Student: An aromatic residue, a loop tyrosine flanked by arginine and aspartate, stands out in this site on a DNA-binding protein from Methanospirillum.

The target is: MSAEEESAALIRLGHDDLIAAKILFEKDGPSSIICFHAQQTVEKGLKAVLIRKGTPIRKIHDLVELTELIQDLSLTLPVDGDMVALLNLYAVKARYDDTITDTLSPEEAIEIAKKVIEWSELVTFNH

The starting minibinder is: PSQLVEAGMILSESLVKDAGYKIEKAESEREVVAIAMKTAAILKALREQFLAKGNEEEVRQLRRVFGQAAHRVYQLVEEKRQ

Structure prediction before any mutation:
């Protein structure tokens, strides 16, 4: 699969995660699961840009590491890095029950995810 | 750094150190994640309080300080899980 094809597939999957998060939010679903889908949207969006730009990616799941690689390409992220760092934990938290404390509201997480996936489409368009 | 930024650094470093100690003693992955999420919630609350007090330059530095702390908490979880 070419870098262009792989990047496009990740963006489509990222949008699917964002749709899932929004539907769960509309239905008052569990905050951890909403934030998990938002975290997945961000991870896939960042990876799509890196792959499209030719950056070799190993199995990196750390959102902050992905943002550092983006910055190494002299690209500007559409979100604050400190908020991305908080979202990072939802990759693990979603495996556990909702009695564990949340750090982000579903609305905050969805807003971050929306900004990143839309930016990833813009940056990878015709490149 | 200003007195405000230095206070943010000291508080965030203390919280991460305490989380590391508790995570080292944790006996389950669920307990590790619970400690990490609670620490991150406190970091976010402090972040909001500190950002509200800072000027433009201080806000930029404080975002970096609290972002690095939250990232370190994530790293502590990943280190325990390996």
């Amino acid at each position: 699969m070419s870098a262009e094809e792989e990047s496009a597939a990740l963006i489509r999957l990222g949008h699917d995660d964002l749709i899932a998060a929004k539907i769960l939010f509309e239905k008052d679903g569990p905050s951890s699961i909403i934030c998990f889908h938002a975290q997945q949207t961000v991870e896939k969006g960042l990876k799509a840009v890196l792959i499209r730009k030719g950056t070799p990616i190993r199995k990196i799941h750390d959102l902050v590491e992905l943002t550092e690689l983006i910055q190494d390409l002299s690209l500007t992220l559409p979100v604050d890095g400190d908020m991305v760092a908080l979202l990072n934990l939802y990759a693990v938290k979603a495996r556990y029950d909702d009695t564990i404390t949340d750090t982000l509201s579903p609305e905050e997480a969805i807003e971050i995810a929306k900004k990143v996936i839309e930016w990833s489409e813009l940056v990878t368009f015709n490149h | 750094p200003s007195q405000l930024v230095e206070a943010g650094m000291i508080l965030s470093e203390s919280l991460v150190k305490d989380a590391g100690y508790k995570i080292e003693k944790a006996e389950s992955e669920r307990e590790v994640v619970a400690i990490a999420m609670k620490t991150a919630a406190i970091l976010k609350a402090l972040r909001e309080q500190f950002l509200a007090k800072g000027n433009e330059e201080e806000v930029r530095q404080l975002r970096r300080v609290f972002g690095q702390a939250a990232h370190r908490v994530y790293q502590l979880v990943e280190e325990k899980r390996q």

How is each substitution in the binder judged?

Tutor: Structures and outcomes alike come from computation, with no assay behind them. Each trial is compared with the incumbent, the best design so far.

Student: Do E29->H, R30->Y and R47->E, all in helix 2, hurt predicted binding?

Tutor: Yes, predicted binding falls sharply. Binder E29 hydrogen-bonds to target Y96, while R30 and R47 form salt bridges with target D97 and D82. The variant sits differently, and none of the replacements keeps a steady contact. Losing positive charge opposite aspartates is a plausible cause.

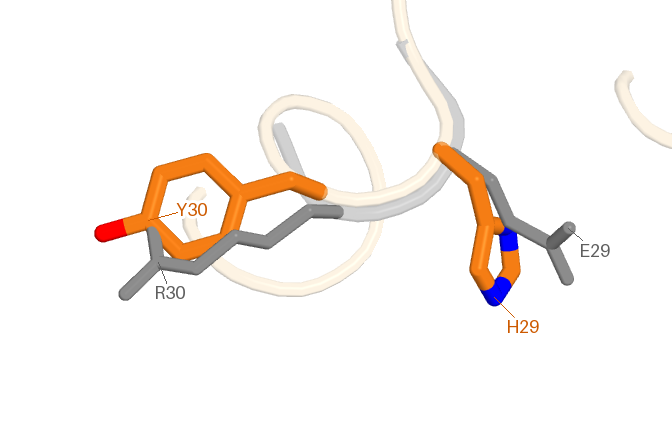
R30->Y and E29->H, with the old binder laid onto the new pose, old side chains gray and new ones orange; target residues, otherwise blue, are too distant to draw. Here and below, any dashes link polar atoms that lie close in one sampled model; the description keeps to bonds found in a majority of the models.

Student: Is weaker binding predicted with V73->R and Y74->E in helix 3?

Tutor: Yes, far weaker binding is predicted. Binder Y74 rests against target D62, N88 and L89, and V73 grazes that leucine. The variant cannot be placed reliably, perhaps because charged groups suit the leucine poorly.

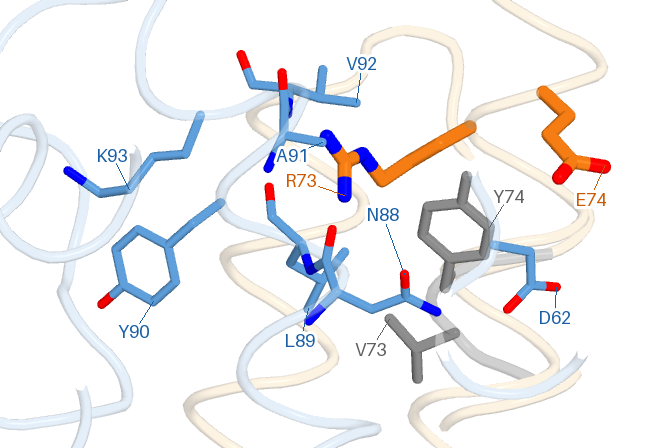
Y74->E and V73->R, laid onto the earlier pose, near target D62, N88 and L89.

Student: Is A41->G in helix 2 a predicted gain-of-affinity substitution?

Tutor: No, it reduces predicted affinity. The alanine brushes target T101, D102 and T103; glycine reaches only T103. Binder M37 also loses target T101, although binder V33 gains target I100. Glycine may loosen the helix beside this loop.

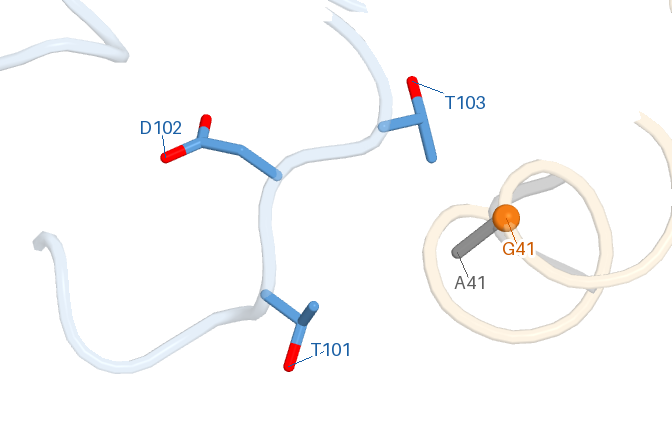
A41->G beside target T101, D102 and T103.

Student: Does M37->S in helix 2 hurt modelled binding?

Tutor: Yes, modelled binding suffers greatly. The methionine nestles between target L89, Y90 and K93 and the loop from I100 to T103. With serine, no dependable arrangement emerges, suggesting that this hollow needs a long, nonpolar side chain.

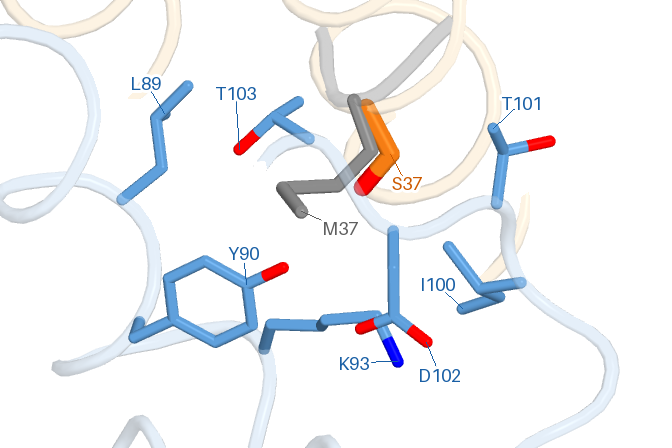
M37->S, laid onto the earlier pose, among target L89, Y90, K93 and I100 to T103.

Student: Would V33->L, A41->G and Y74->L be expected to weaken binding?

Tutor: Yes, much weaker binding is expected. In the incumbent, V33 of helix 2 lies against target K93 and Y96. The variant enlarges it, removes the ring at 74 and repeats the unfavorable glycine. Its placement is uncertain, and the blame cannot be divided.

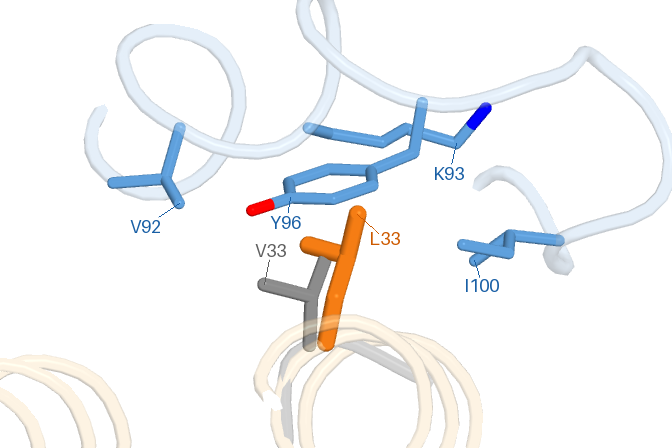
V33->L, laid onto the earlier pose, near target V92, K93, Y96 and I100.

Student: Does G67->L in helix 3 raise computed affinity?

Tutor: Yes, predicted affinity improves, making this the incumbent. Glycine scarcely reaches target D82 and A85, whereas leucine settles against target G81 and D82. It probably fills empty space and may also steady the helix.

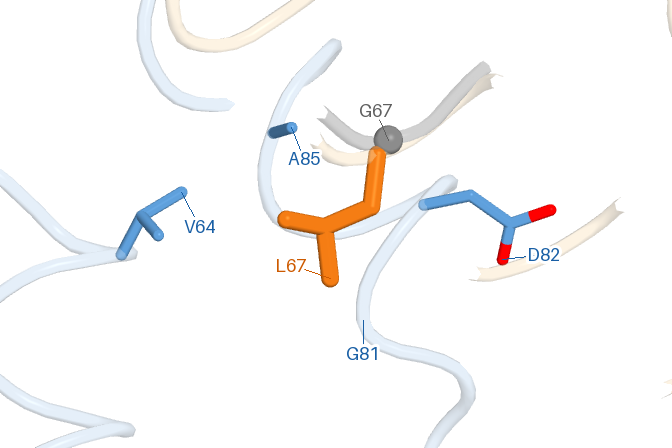
G67->L beside target V64, G81, D82 and A85.

Student: Do V33->L and Y74->N hurt modelled binding?

Tutor: Yes, predicted binding drops steeply. Yet the leucine adds target V92 and I100, and the asparagine meets target V64 and L89 while hydrogen-bonding to N88 and the backbone of A85. Elsewhere, contacts shift both ways, with binder M37 losing target T101 and binder R63 losing target D82. The contacts do not readily explain so large a drop.

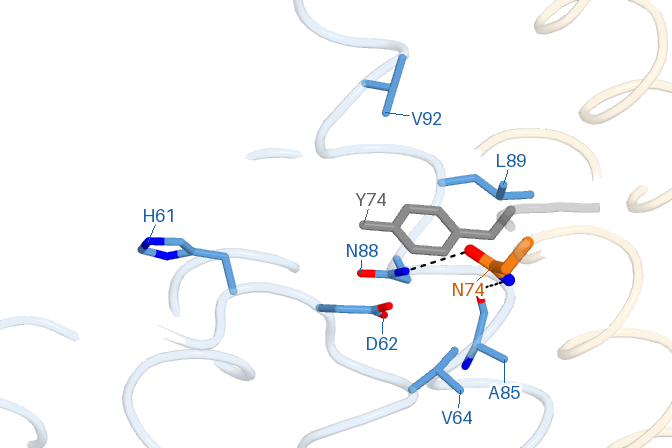
Y74->N among target D62, V64, A85, N88 and L89.

Student: Is the variant with E29->T and L67->E predicted to bind less well than the incumbent?

Tutor: Yes, far weaker binding is predicted. Binder E29 is no longer there to engage target Y96, and a carboxylate replaces the leucine beside target D82, where repulsion seems likely. No reliable complex emerges to confirm this.

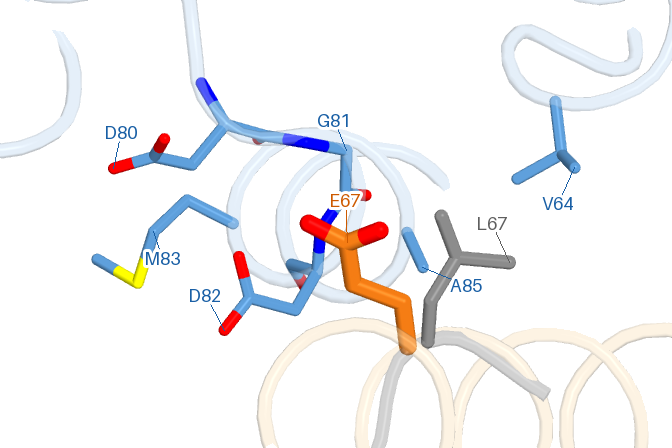
L67->E, laid onto the earlier pose, near target D80, G81 and D82.

Student: Are A34->Q and E48->Q in helix 2 predicted gain-of-affinity substitutions?

Tutor: No, together they reduce computed affinity. Binder position 34 still touches target I100, position 48 sheds a negative charge near target E108, and binder R47 gains a salt bridge to target D80. These seemingly helpful contacts leave the loss unexplained.

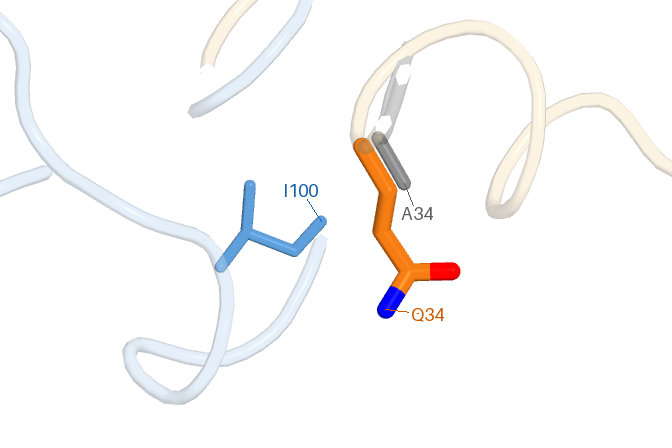
A34->Q beside target I100.

Student: Does R47->Q alone hurt computed binding?

Tutor: Yes, it severely hurts predicted binding. The arginine lies along target D82 and M83 and pairs with the aspartate's charge. Neutral glutamine leaves the binder without a convincing placement, so that salt bridge probably matters.

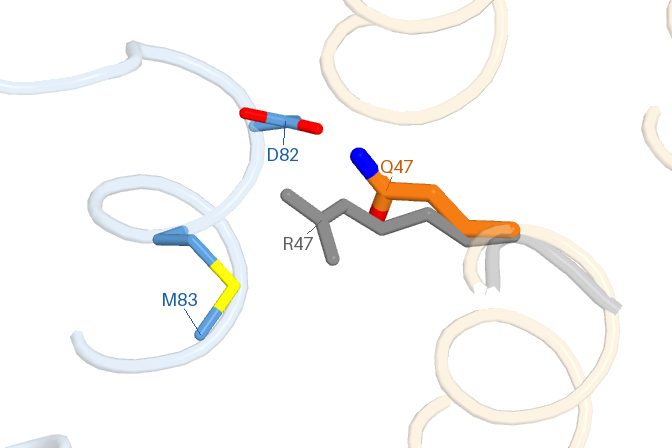
R47->Q, laid onto the earlier pose, beside target D82 and M83.

Student: Would weaker binding be expected from E29->F, A36->V and K44->E in helix 2?

Tutor: Yes, much weaker binding is expected. Binder K44 reaches across target L86 and L104 to pair with E108, so reversing its charge could cause repulsion. However, E29 also gives up its hydrogen bond, and A36 grows beside target L89. The variant's placement is unresolved, and any of them could contribute.

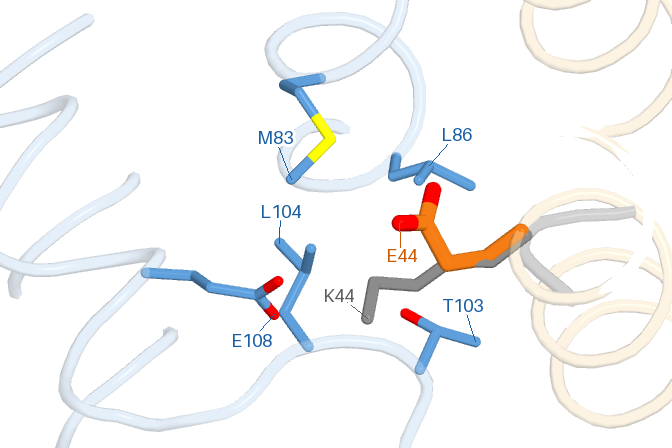
K44->E, laid onto the earlier pose, near target L86, L104 and E108.

Student: Do L51->K in helix 2 and F66->A in helix 3 raise predicted affinity?

Tutor: Yes, modelled affinity improves, and both join the incumbent. The old side chains only skim target D82; now the alanine sits against it, while the lysine has no steady partner. Binder R47 gains a salt bridge to target D80 as binder R63 loses one to target D82. Removing the ring may permit a closer fit, though neither substitution is tested alone.

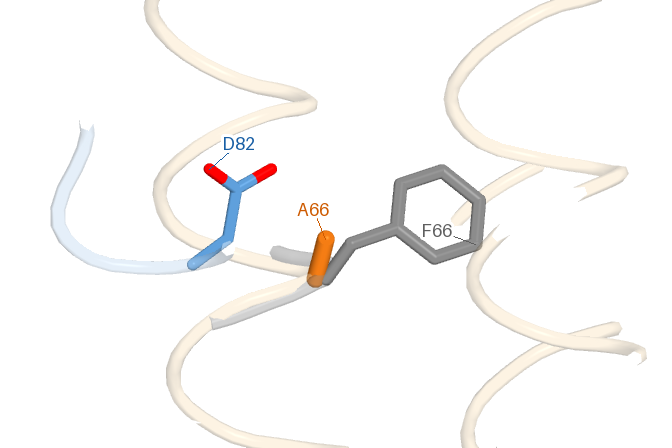
F66->A beside target D82.

Student: Do A41->S, L67->M and E78->M hurt modelled binding?

Tutor: No, they help predicted binding, and all are carried forward. Binder S41 still brushes target T101 to T103, M67 keeps target G81 and D82, and M78 in helix 3 still grazes target V92. Binder K44 adds contact with target M83, but such small changes reveal no clear cause.

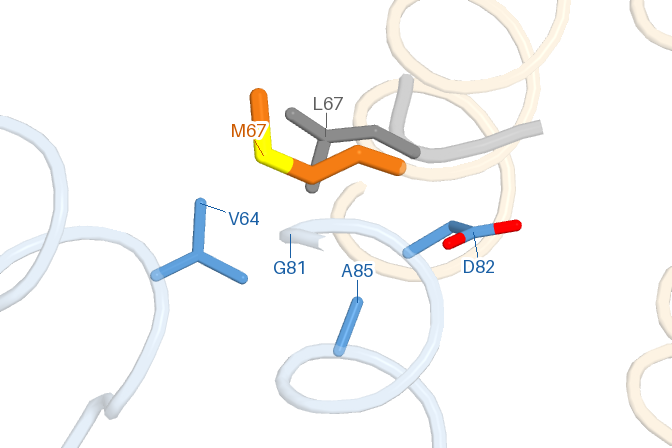
L67->M beside target V64, G81, D82 and A85.

Student: Is weaker binding predicted with E29->K, A36->G and A70->G?

Tutor: Yes, far weaker binding is predicted. The incumbent's E29 now pairs with target R95 as well as bonding to Y96; lysine merely grazes the tyrosine. In helix 3, G70 largely loses alanine's contact with target A85, while G36 still skims target L89. Charge reversal and more flexible helices may both contribute.

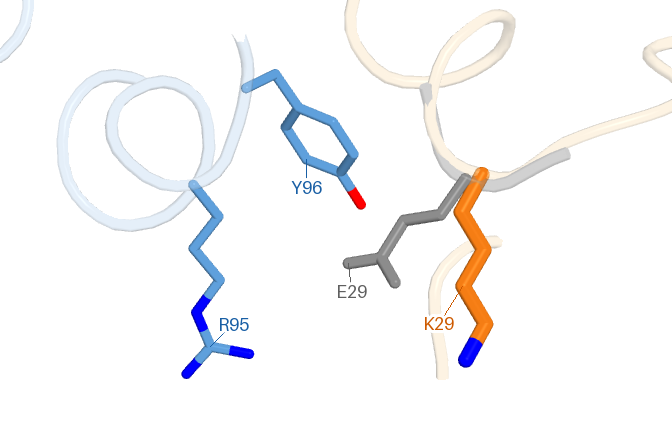
E29->K beside target R95 and Y96.

Student: Are E29->L, A66->S and V77->I predicted gain-of-affinity substitutions?

Tutor: No, they greatly reduce predicted affinity. Leucine cannot make glutamate's polar bonds, serine alters the contact with target D82, and isoleucine adds bulk to helix 3 near target L89 and V92. Without a trustworthy placement, these remain possible explanations.

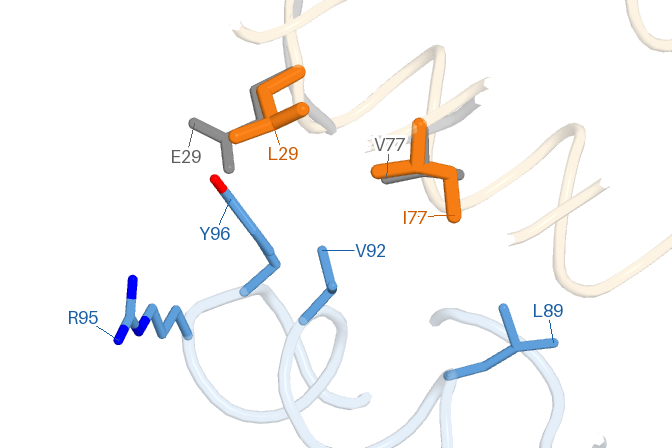
E29->L and V77->I with target L89, V92, R95 and Y96.

Student: Do R30->A, M67->G and H71->R hurt predicted binding?

Tutor: Yes, computed binding falls heavily. The substitutions remove the side chains that pair with target D97, cover target G81 and D82, and, from helix 3, hydrogen-bond to target D62. The variant has no well-defined pose, perhaps because both helices lose anchors.

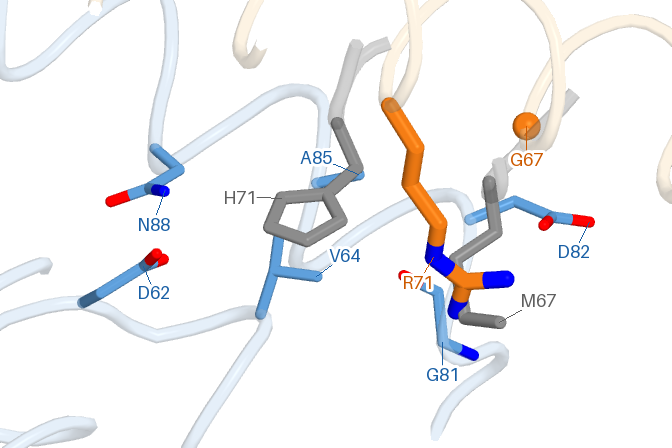
H71->R and M67->G, laid onto the earlier pose, near target D62, V64, G81 and D82.

Student: Which design is best overall?

Tutor: It carries A41->S, L51->K, F66->A, G67->M by way of leucine, and E78->M. Its interface is confidently modelled, and its predicted binding is far better than the starting design's.

Its sequence is: PSQLVEAGMILSESLVKDAGYKIEKAESEREVVAIAMKTASILKALREQFKAKGNEEEVRQLRRVAMQAAHRVYQLVMEKRQ

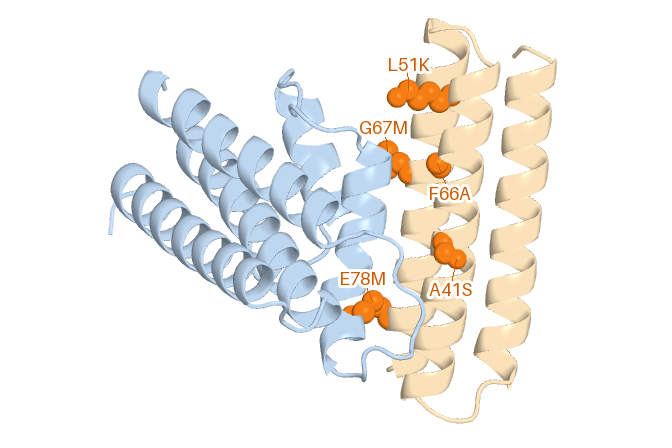
The final complex, with the target pale blue, the binder pale orange and side chains that differ from the start as orange spheres.

Student: What does this target want from a binder?

Tutor: The predictions favor a nonpolar center surrounded by complementary charges. Single substitutions support methionine at binder position 37, arginine at 47 facing the target's aspartates, and a sizable nonpolar residue at 67.

Combined substitutions suggest, less directly, keeping binder E29 for target R95 and Y96, R30 for target D97, K44 for target E108, and H71 for target D62. They also favor valine at 33, tyrosine at 74 and alanine at 66 and 70.

The predictions argue against reversing those charges, shrinking the central methionine or putting glycine on the contacting faces of the helices. Extra contacts alone do not ensure better predicted binding.